Antibody Fv design against a Streptococcus parasuis LysR family regulator

A leucine on a short loop between two helices sits at the center of this site, with a glutamate on the helix before it and serines just beyond. The target is a LysR family transcriptional regulator from Streptococcus parasuis, possibly a single domain of it. Nothing here comes from a binding measurement; every structure and outcome is a prediction.

Target: MLQLQQLEQLIAFADQGTLSKAAEVLLISQPSLTRNMQSLEDDLGVQLFQRSKNKLILTETGKYTVQQARNGNLATHSRQSDKDKVHCSKRLGRL

Starting Fv: VH: EVQLVESGGGLVQPGGSLRLSCAASGFDFDDYGMNWVRQAPGKGLEWVGFIRTKALDYTTEYSTSVKGRFTISRDNSKNTLYLQMNSLRAEDTAVYYCARNDGKHGKMFWGQGTLVTVSS VL: DIQMTQSPSSLSASVGDRVTITCRASSSVFELHWYQQKPGKAPKLLIYDISKLESGVPSRFSGSGSGTDYTLTISSLQPEDFATYYCQQVSLRLITFGQGTKLEIK

Co-folded model of the target and the binder:
Amino acid sequence: MLQLQQLEQLIAFADQGTLSKAAEVLLISQPSLTRNMQSLEDDLGVQLFQRSKNKLILTETGKYTVQQARNGNLATHSRQSDKDKVHCSKRLGRL
Amino acid sequence: EVQLVESGGGLVQPGGSLRLSCAASGFDFDDYGMNWVRQAPGKGLEWVGFIRTKALDYTTEYSTSVKGRFTISRDNSKNTLYLQMNSLRAEDTAVYYCARNDGKHGKMFWGQGTLVTVSS
Amino acid sequence: DIQMTQSPSSLSASVGDRVTITCRASSSVFELHWYQQKPGKAPKLLIYDISKLESGVPSRFSGSGSGTDYTLTISSLQPEDFATYYCQQVSLRLITFGQGTKLEIK
């Protein structure tokens, strides 16, 4: 089951642009934020982040996941059956 | 060497106001979020609140016990953290510490504290 | 609000003893830190992020736990370890300390 707090951390990264700023907003350490975001990727079975010129940015899946998290579409969604990754949740968000 | 020196503590009557200061030296004050933590005599530690850096517009967080009565601010040009305390109560009697928050390592550095006594 | 409950509230022990102090959260936490405080002094960080030892802290100190249950262990108590110990949790935008455990010489 996805935890609301993991999604809140992802949203904070999207809002702030860096792990350092997001960690400060949330009052947690940057290593803790990094660990929690890696755990979120593992839980969803997808890659939410990528490196671009020494900068961490969201993937297209990451951007979509943020959009769905802001709308509450993922808050209590569990990983079930063939859902070891962020599944077509983006598309299924209309279902 | 990193130093945090609190000042401004003293005796104040219930309902009164007091402003604490924390002078920072030995590090780049602008780069760090800052905490206030208090400890009533013979009691445990209680987090009071936090203020973020200029990059995050100095936004603040407060414990529920002080929200609405206490205000944290900072003046980076003076390397000084402030705690404005209003509507003071007897249960606010404590040693007040400022603490630097190091987000890279999850590590806090504490000052030596200043005593506030709220009593008739 | 997350409540942090330490057990025991106080403990008497002898030099050389193995000592365990527990901290229970009312819900899962993101970070947990342990501090030592001696009378008249500011708190000192011992363990950060559950199990990571602060620089200069003796290896007889260790931390463990997950979810809501966390433990500070001193493997062989030394005279300088008699103090009060606090756990600290971080949840998003909120910090809470345990009420403390006073460790006294027997």

Numbering is sequential along each chain, not by an antibody scheme. Binder residues carry VH or VL, and unprefixed residues are the target's. Each round starts from the parent sequence, the best design so far.

Round 1 makes the change VL V90L in CDR-L3, where valine packs against I28. With it in place, the target is predicted to be engaged less well than by the parent sequence. No reliable pose emerges, perhaps because a longer hydrophobic side chain crowds the loop.

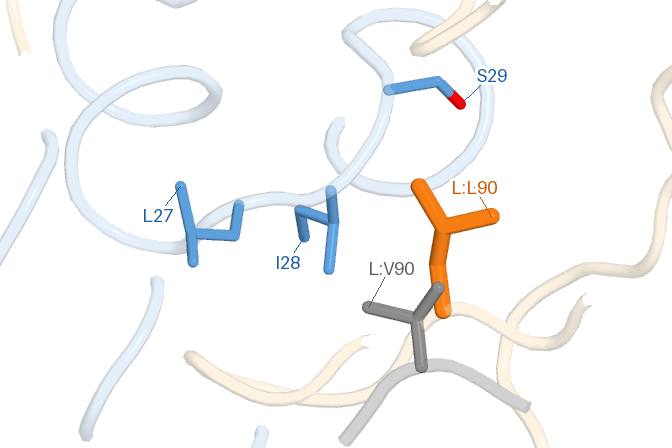
VL V90L beside L27, I28 and S29, with the old side chain gray, the new one orange and target residues blue. Throughout, dashed lines are the polar contacts of just the one model drawn; only those that persist from model to model count as bonds in the text.

Round 2 evaluates VH R52E in CDR-H2. The arginine lies against E24 and V25 and hydrogen-bonds to their backbone. The result is a far looser predicted binder, with no dependable pose. Glutamate cannot donate those bonds, and it probably repels E24.

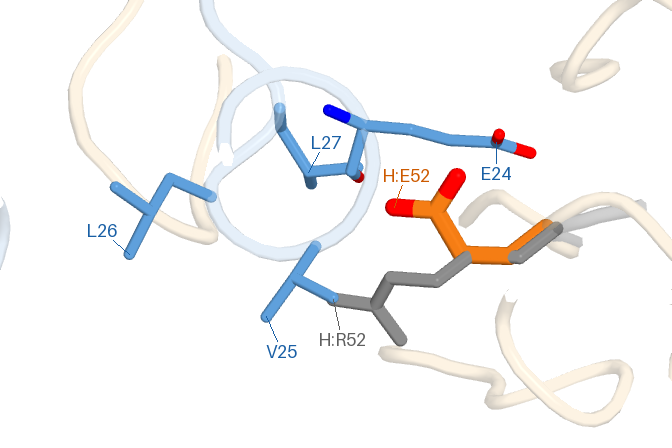
VH R52E laid onto the earlier pose, near E24, V25, L26 and L27.

Round 3 combines VH G33R, R52G, A55V and L56I. VH G33 grazes E24 and VH A55 grazes K21, while VH R52 and L56 both contact E24 and V25. The binder is expected to bind much less tightly, and its placement is uncertain. Losing the arginine's hydrogen bonds is a plausible cause, though no change is isolated.

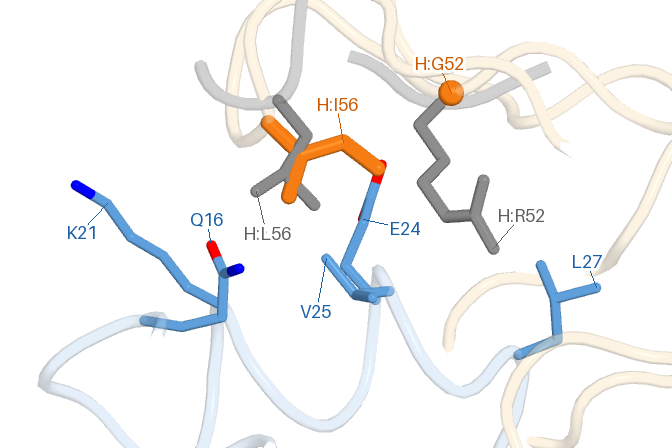
VH L56I and R52G with Q16, K21, E24, V25 and L27.

Round 4 pairs VH F50L with VL E31L. The CDR-H2 phenylalanine rests on L27, and the CDR-L1 glutamate packs along I28 and hydrogen-bonds to S29 and S32. By the model's account, the pair likely diminishes binding greatly. No convincing pose is found. Leucine has nothing polar to offer the serines, which may matter, but the two effects cannot be separated.

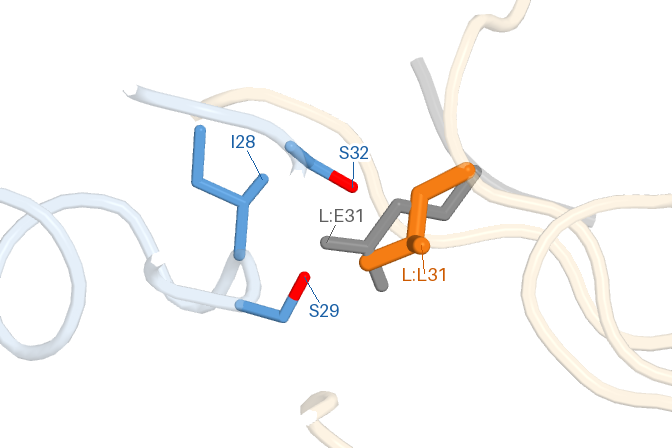
VL E31L laid onto the earlier pose, beside I28, S29 and S32.

Round 5 introduces VH G103Q in CDR-H3 and VL I95M in CDR-L3. The glycine makes a main-chain hydrogen bond with Q30, and the isoleucine has no stable target contact. Relative to the parent sequence, the variant is predicted to bind far better, and both changes carry forward. VH Q103 keeps the Q30 bond, packs on E24 and hydrogen-bonds to the backbone of A23 and I28, while VL M95 only brushes L27. An unfavorable approach of VL K52 to R35 also disappears. The glutamine's reach to the backbone looks like the main gain, although it is not tested alone.

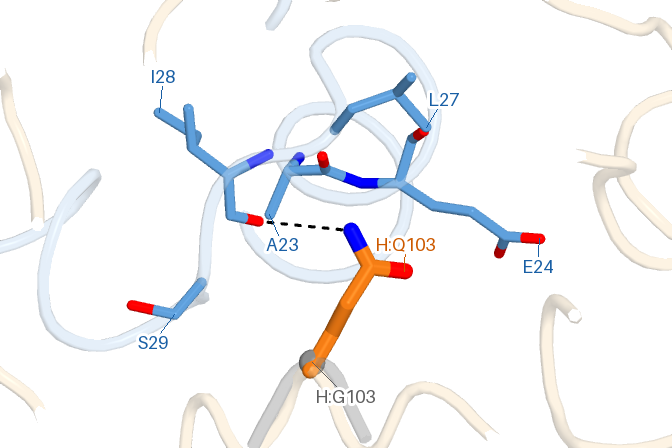
VH G103Q with A23, E24, L27, I28 and S29.

Round 6 brings VH G33L, L56I and H105T together with VL F30S. VH G33 and H105 have no persistent contacts, and VH L56 packs on E24 and V25. VL F30 lies against L2, Q5 and N36, its backbone bonded to R35. The modelled association seems to improve, and this becomes the parent sequence. VH L33 now covers E24 and L27, VH I56 adds K21, and VH T105 skims S29. VL S30 hydrogen-bonds to Q9, N36 and, through its backbone, S32, while nearby VL S28 gains bonds to Q3 and Q5. A small hydroxyl plausibly suits this amide-rich patch, but the credit belongs to the group.

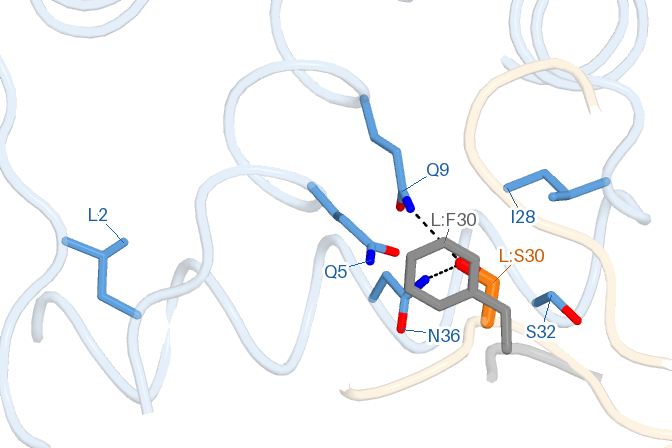
VL F30S among L2, Q5, Q9, I28, S32 and N36.

Round 7 tries VH L33R and F50N, replacing side chains that both pack on L27, the leucine also on E24. With these in place, predicted engagement is poorer than for the parent sequence. VH R33 gains a salt bridge to E24 and a bond to the I28 backbone, and VH N50 still touches L27. However, VH Q103 loses its A23 bond and VH R52 its packing on V25, so the new contacts may come at the expense of existing ones.

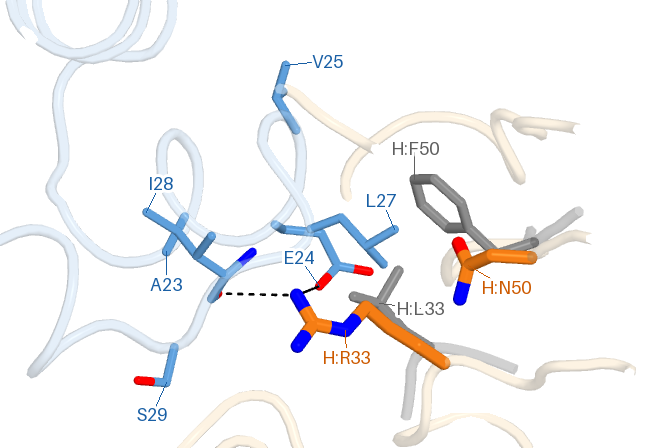
VH L33R and F50N with A23, E24, V25, L27, I28 and S29.

Round 8 evaluates VH T53E, I56L, Q103L and K104R. VH T53 hydrogen-bonds to E24, VH I56 packs on K21, E24 and V25, VH Q103 bonds to the A23 and Q30 backbone, and VH K104 grazes Q30 and P31. The predicted result is a much looser binder without a trustworthy pose. An acid beside E24 and the loss of the glutamine's amide are both possible causes.

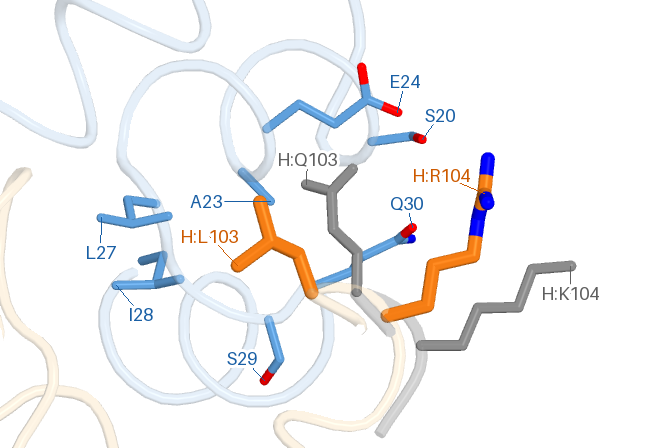
VH Q103L and K104R near S20, A23, E24 and L27 through Q30.

Round 9 makes VH I56Y alone, where isoleucine lies across K21, E24 and V25. The binder is expected to bind far less tightly. Tyrosine touches the same residues, but VH R52 loses both its packing and its backbone bond at E24. The bulky ring appears to disturb its neighbor.

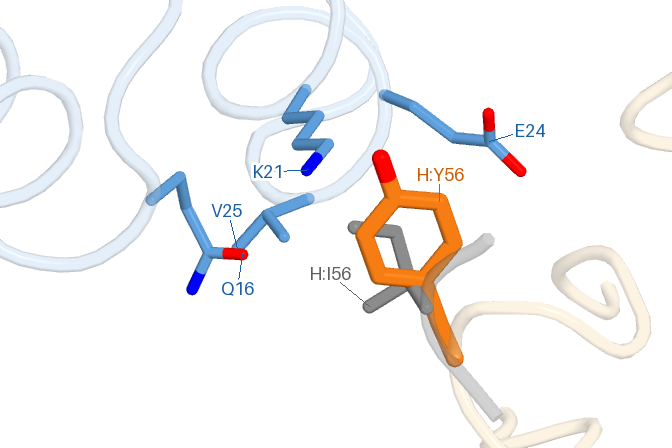
VH I56Y with Q16, K21, E24 and V25.

Round 10 pairs VH Q103H with VL S28H. The glutamine bonds to the A23 and Q30 backbone, and the CDR-L1 serine bonds to Q3 and, by its main chain, Q5. According to the model, the pair likely diminishes binding. Both histidines keep the main-chain bonds, and VH H103 packs on E24, but the side-chain bonds to A23 and Q3 vanish. Either loss could account for the decline.

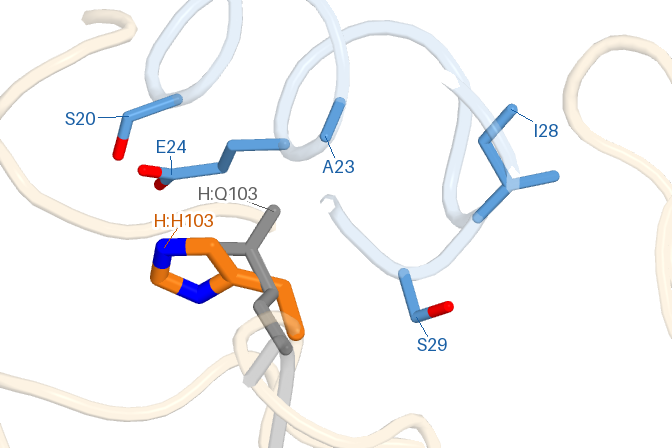
VH Q103H with S20, A23, E24, I28 and S29.

Round 11 combines VH I56E, at the contact with K21, E24 and V25, and VL V90M, where valine now packs on L27 and I28. Against the parent sequence, this variant is computed to bind far worse. VH E56 loses K21 and puts an acid beside E24, while VL M90 makes only glancing contact with the loop. Charge repulsion and poor fit may both contribute.

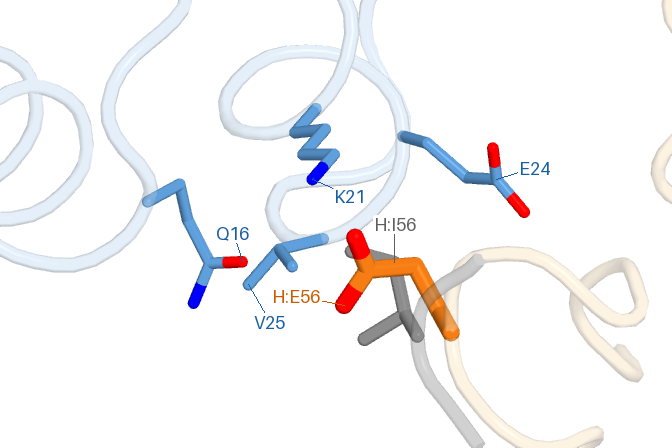
VH I56E with Q16, K21, E24 and V25.

Round 12 shortens an acid with VL E31D. The glutamate hydrogen-bonds to the side chain and backbone of S29 and packs on S32. The modelled association seems to deteriorate. Aspartate keeps the S29 bonds and adds I28 packing and an S32 bond, so the contacts do not explain the result.

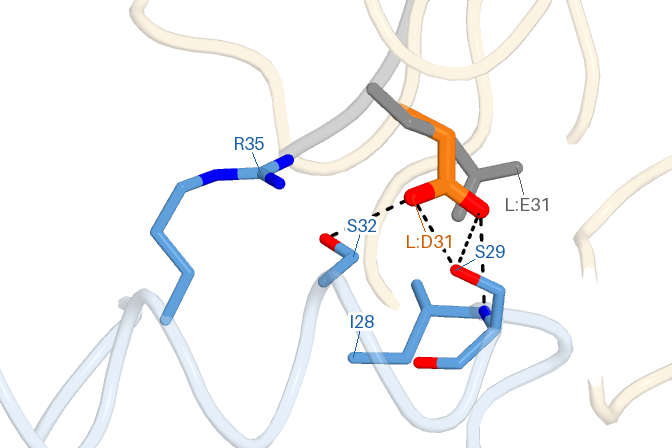
VL E31D with I28, S29, S32 and R35.

Round 13 makes VL V90N, replacing the valine against L27 and I28. With asparagine in place, the target is predicted to be engaged better, and the change carries forward. VL N90 packs on L27 and hydrogen-bonds to its backbone, while framework VH W47 takes up contact with L27 as VH L33 lets go. A compact amide probably satisfies a backbone group that valine, leucine and methionine cannot.

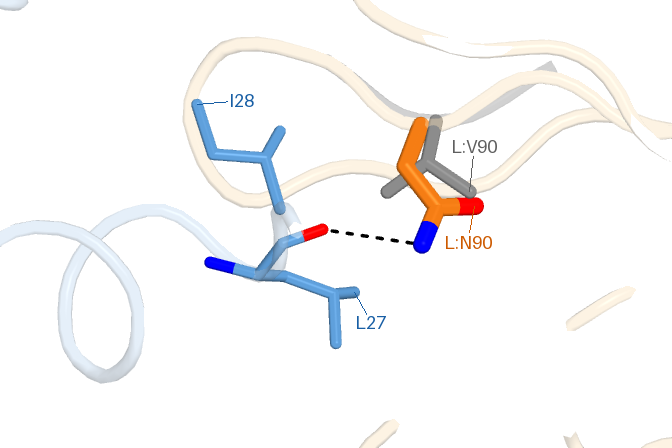
VL V90N beside L27 and I28.

Round 14 evaluates VL L94K in CDR-L3, where leucine only skims L26 and L27. The result is predicted to be about as tight a binder as the parent sequence, which is retained. Lysine makes the same faint contacts, suggesting that this side chain contributes little.

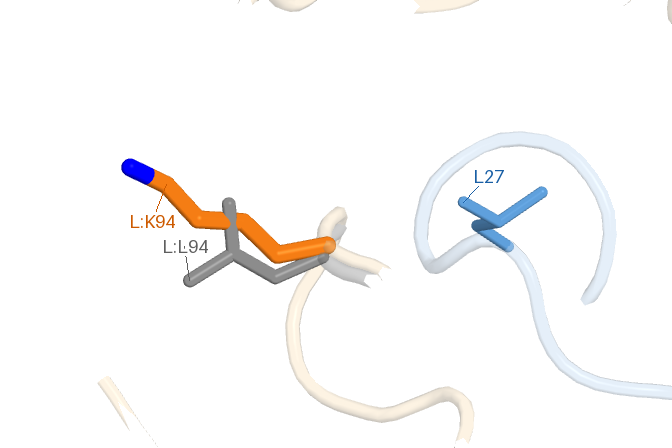
VL L94K near L27.

Round 15 combines VH F50M with VL S30T, L92P and R93G. VH F50 packs on L27, and VL S30 has hydrogen bonds to Q5, Q9, R35 and N36. VL L92 packs on Q5 and E8, and VL R93 lies on V25 and L26, with a main-chain bond to L26. The binder is expected to bind less tightly. VH M50 still meets L27 and VL G93 keeps the main-chain bond, but VL T30 merely packs on N36 and VL P92 shifts to L26. Other packing on L27 also thins, so the cost is probably spread across several contacts.

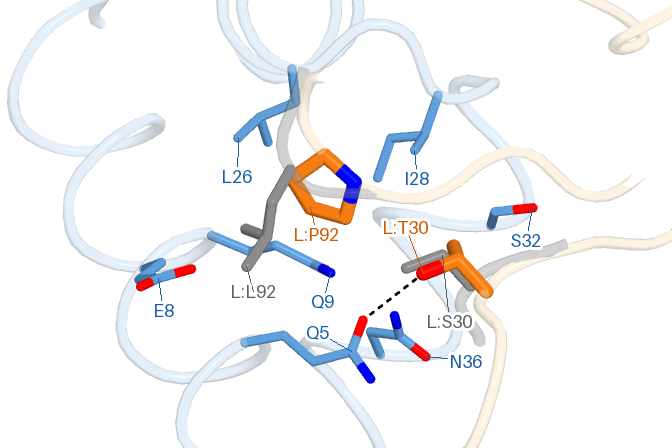
VL S30T and L92P with Q5, E8, Q9, L26, I28, S32 and N36.

Round 16 makes VH F50V, removing the ring that rests on L27. In the model, this likely has little effect on binding, and the parent sequence stays. Valine still touches L27, and VH R52 and E61 gain packing there, while VL N90 loses its hold on it. The neighbors seem able to compensate for a smaller hydrophobic residue.

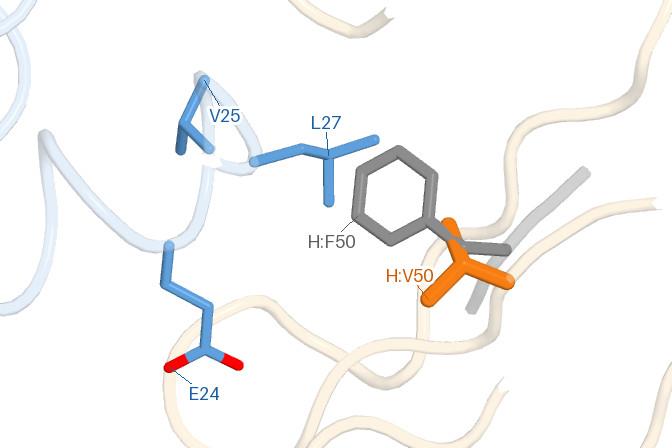
VH F50V with E24, V25 and L27.

Round 17 makes VH R52M, replacing the arginine that packs on E24 and V25 and bonds to their backbone. Relative to the parent sequence, the variant is predicted to bind worse. Methionine preserves the packing but not the hydrogen bonds. Together with the glutamate and glycine variants, this suggests that the arginine's polar tip matters at the end of this helix.

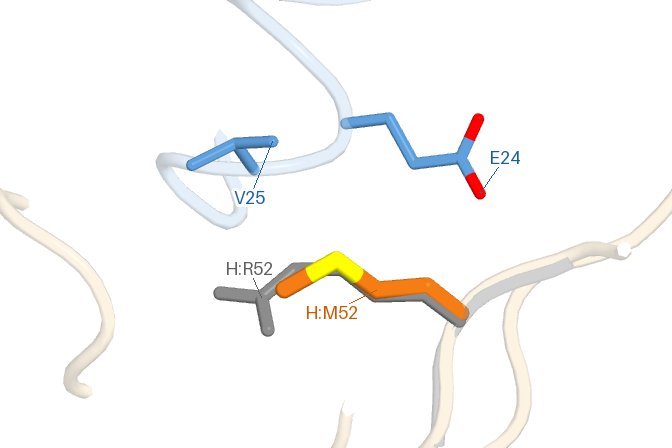
VH R52M beside E24 and V25.

The best design comes from round 13 and carries VH G33L, L56I, G103Q and H105T with VL F30S, V90N and I95M. It is predicted to bind far better than the starting Fv, with a confidently modelled interface.

Final Fv: VH: EVQLVESGGGLVQPGGSLRLSCAASGFDFDDYLMNWVRQAPGKGLEWVGFIRTKAIDYTTEYSTSVKGRFTISRDNSKNTLYLQMNSLRAEDTAVYYCARNDQKTGKMFWGQGTLVTVSS VL: DIQMTQSPSSLSASVGDRVTITCRASSSVSELHWYQQKPGKAPKLLIYDISKLESGVPSRFSGSGSGTDYTLTISSLQPEDFATYYCQQNSLRLMTFGQGTKLEIK

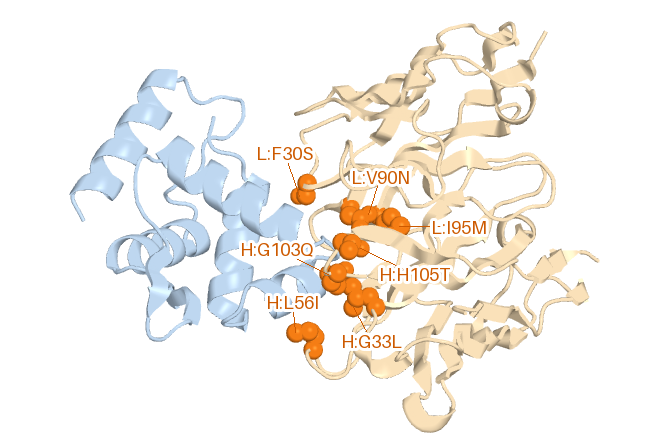
The final complex, with the target pale blue, the binder pale orange and side chains that differ from the start as orange spheres.

The predictions favor a binder that surrounds L27 and hydrogen-bonds to the exposed backbone on either side. That means arginine at VH 52 for E24 and V25, glutamine at VH 103 for A23 and I28, and asparagine at VL 90 for L27 itself, with main-chain bonds from VH 103 to Q30 and VL 93 to L26. VH W47 and F50 pack on L27, though valine serves about as well at VH 50. Glutamate is preferred at VL 31, facing S29 and S32, and VL 94 tolerates lysine.

With support only from combined changes, the predictions also favor leucine at VH 33 and threonine at VH 53 beside E24, isoleucine at VH 56, and serine at VL 30 among Q5, Q9 and N36. They argue against acids near E24, an aromatic ring at VH 56, longer hydrophobic residues at VL 90, and trading backbone-directed hydrogen bonds for packing alone.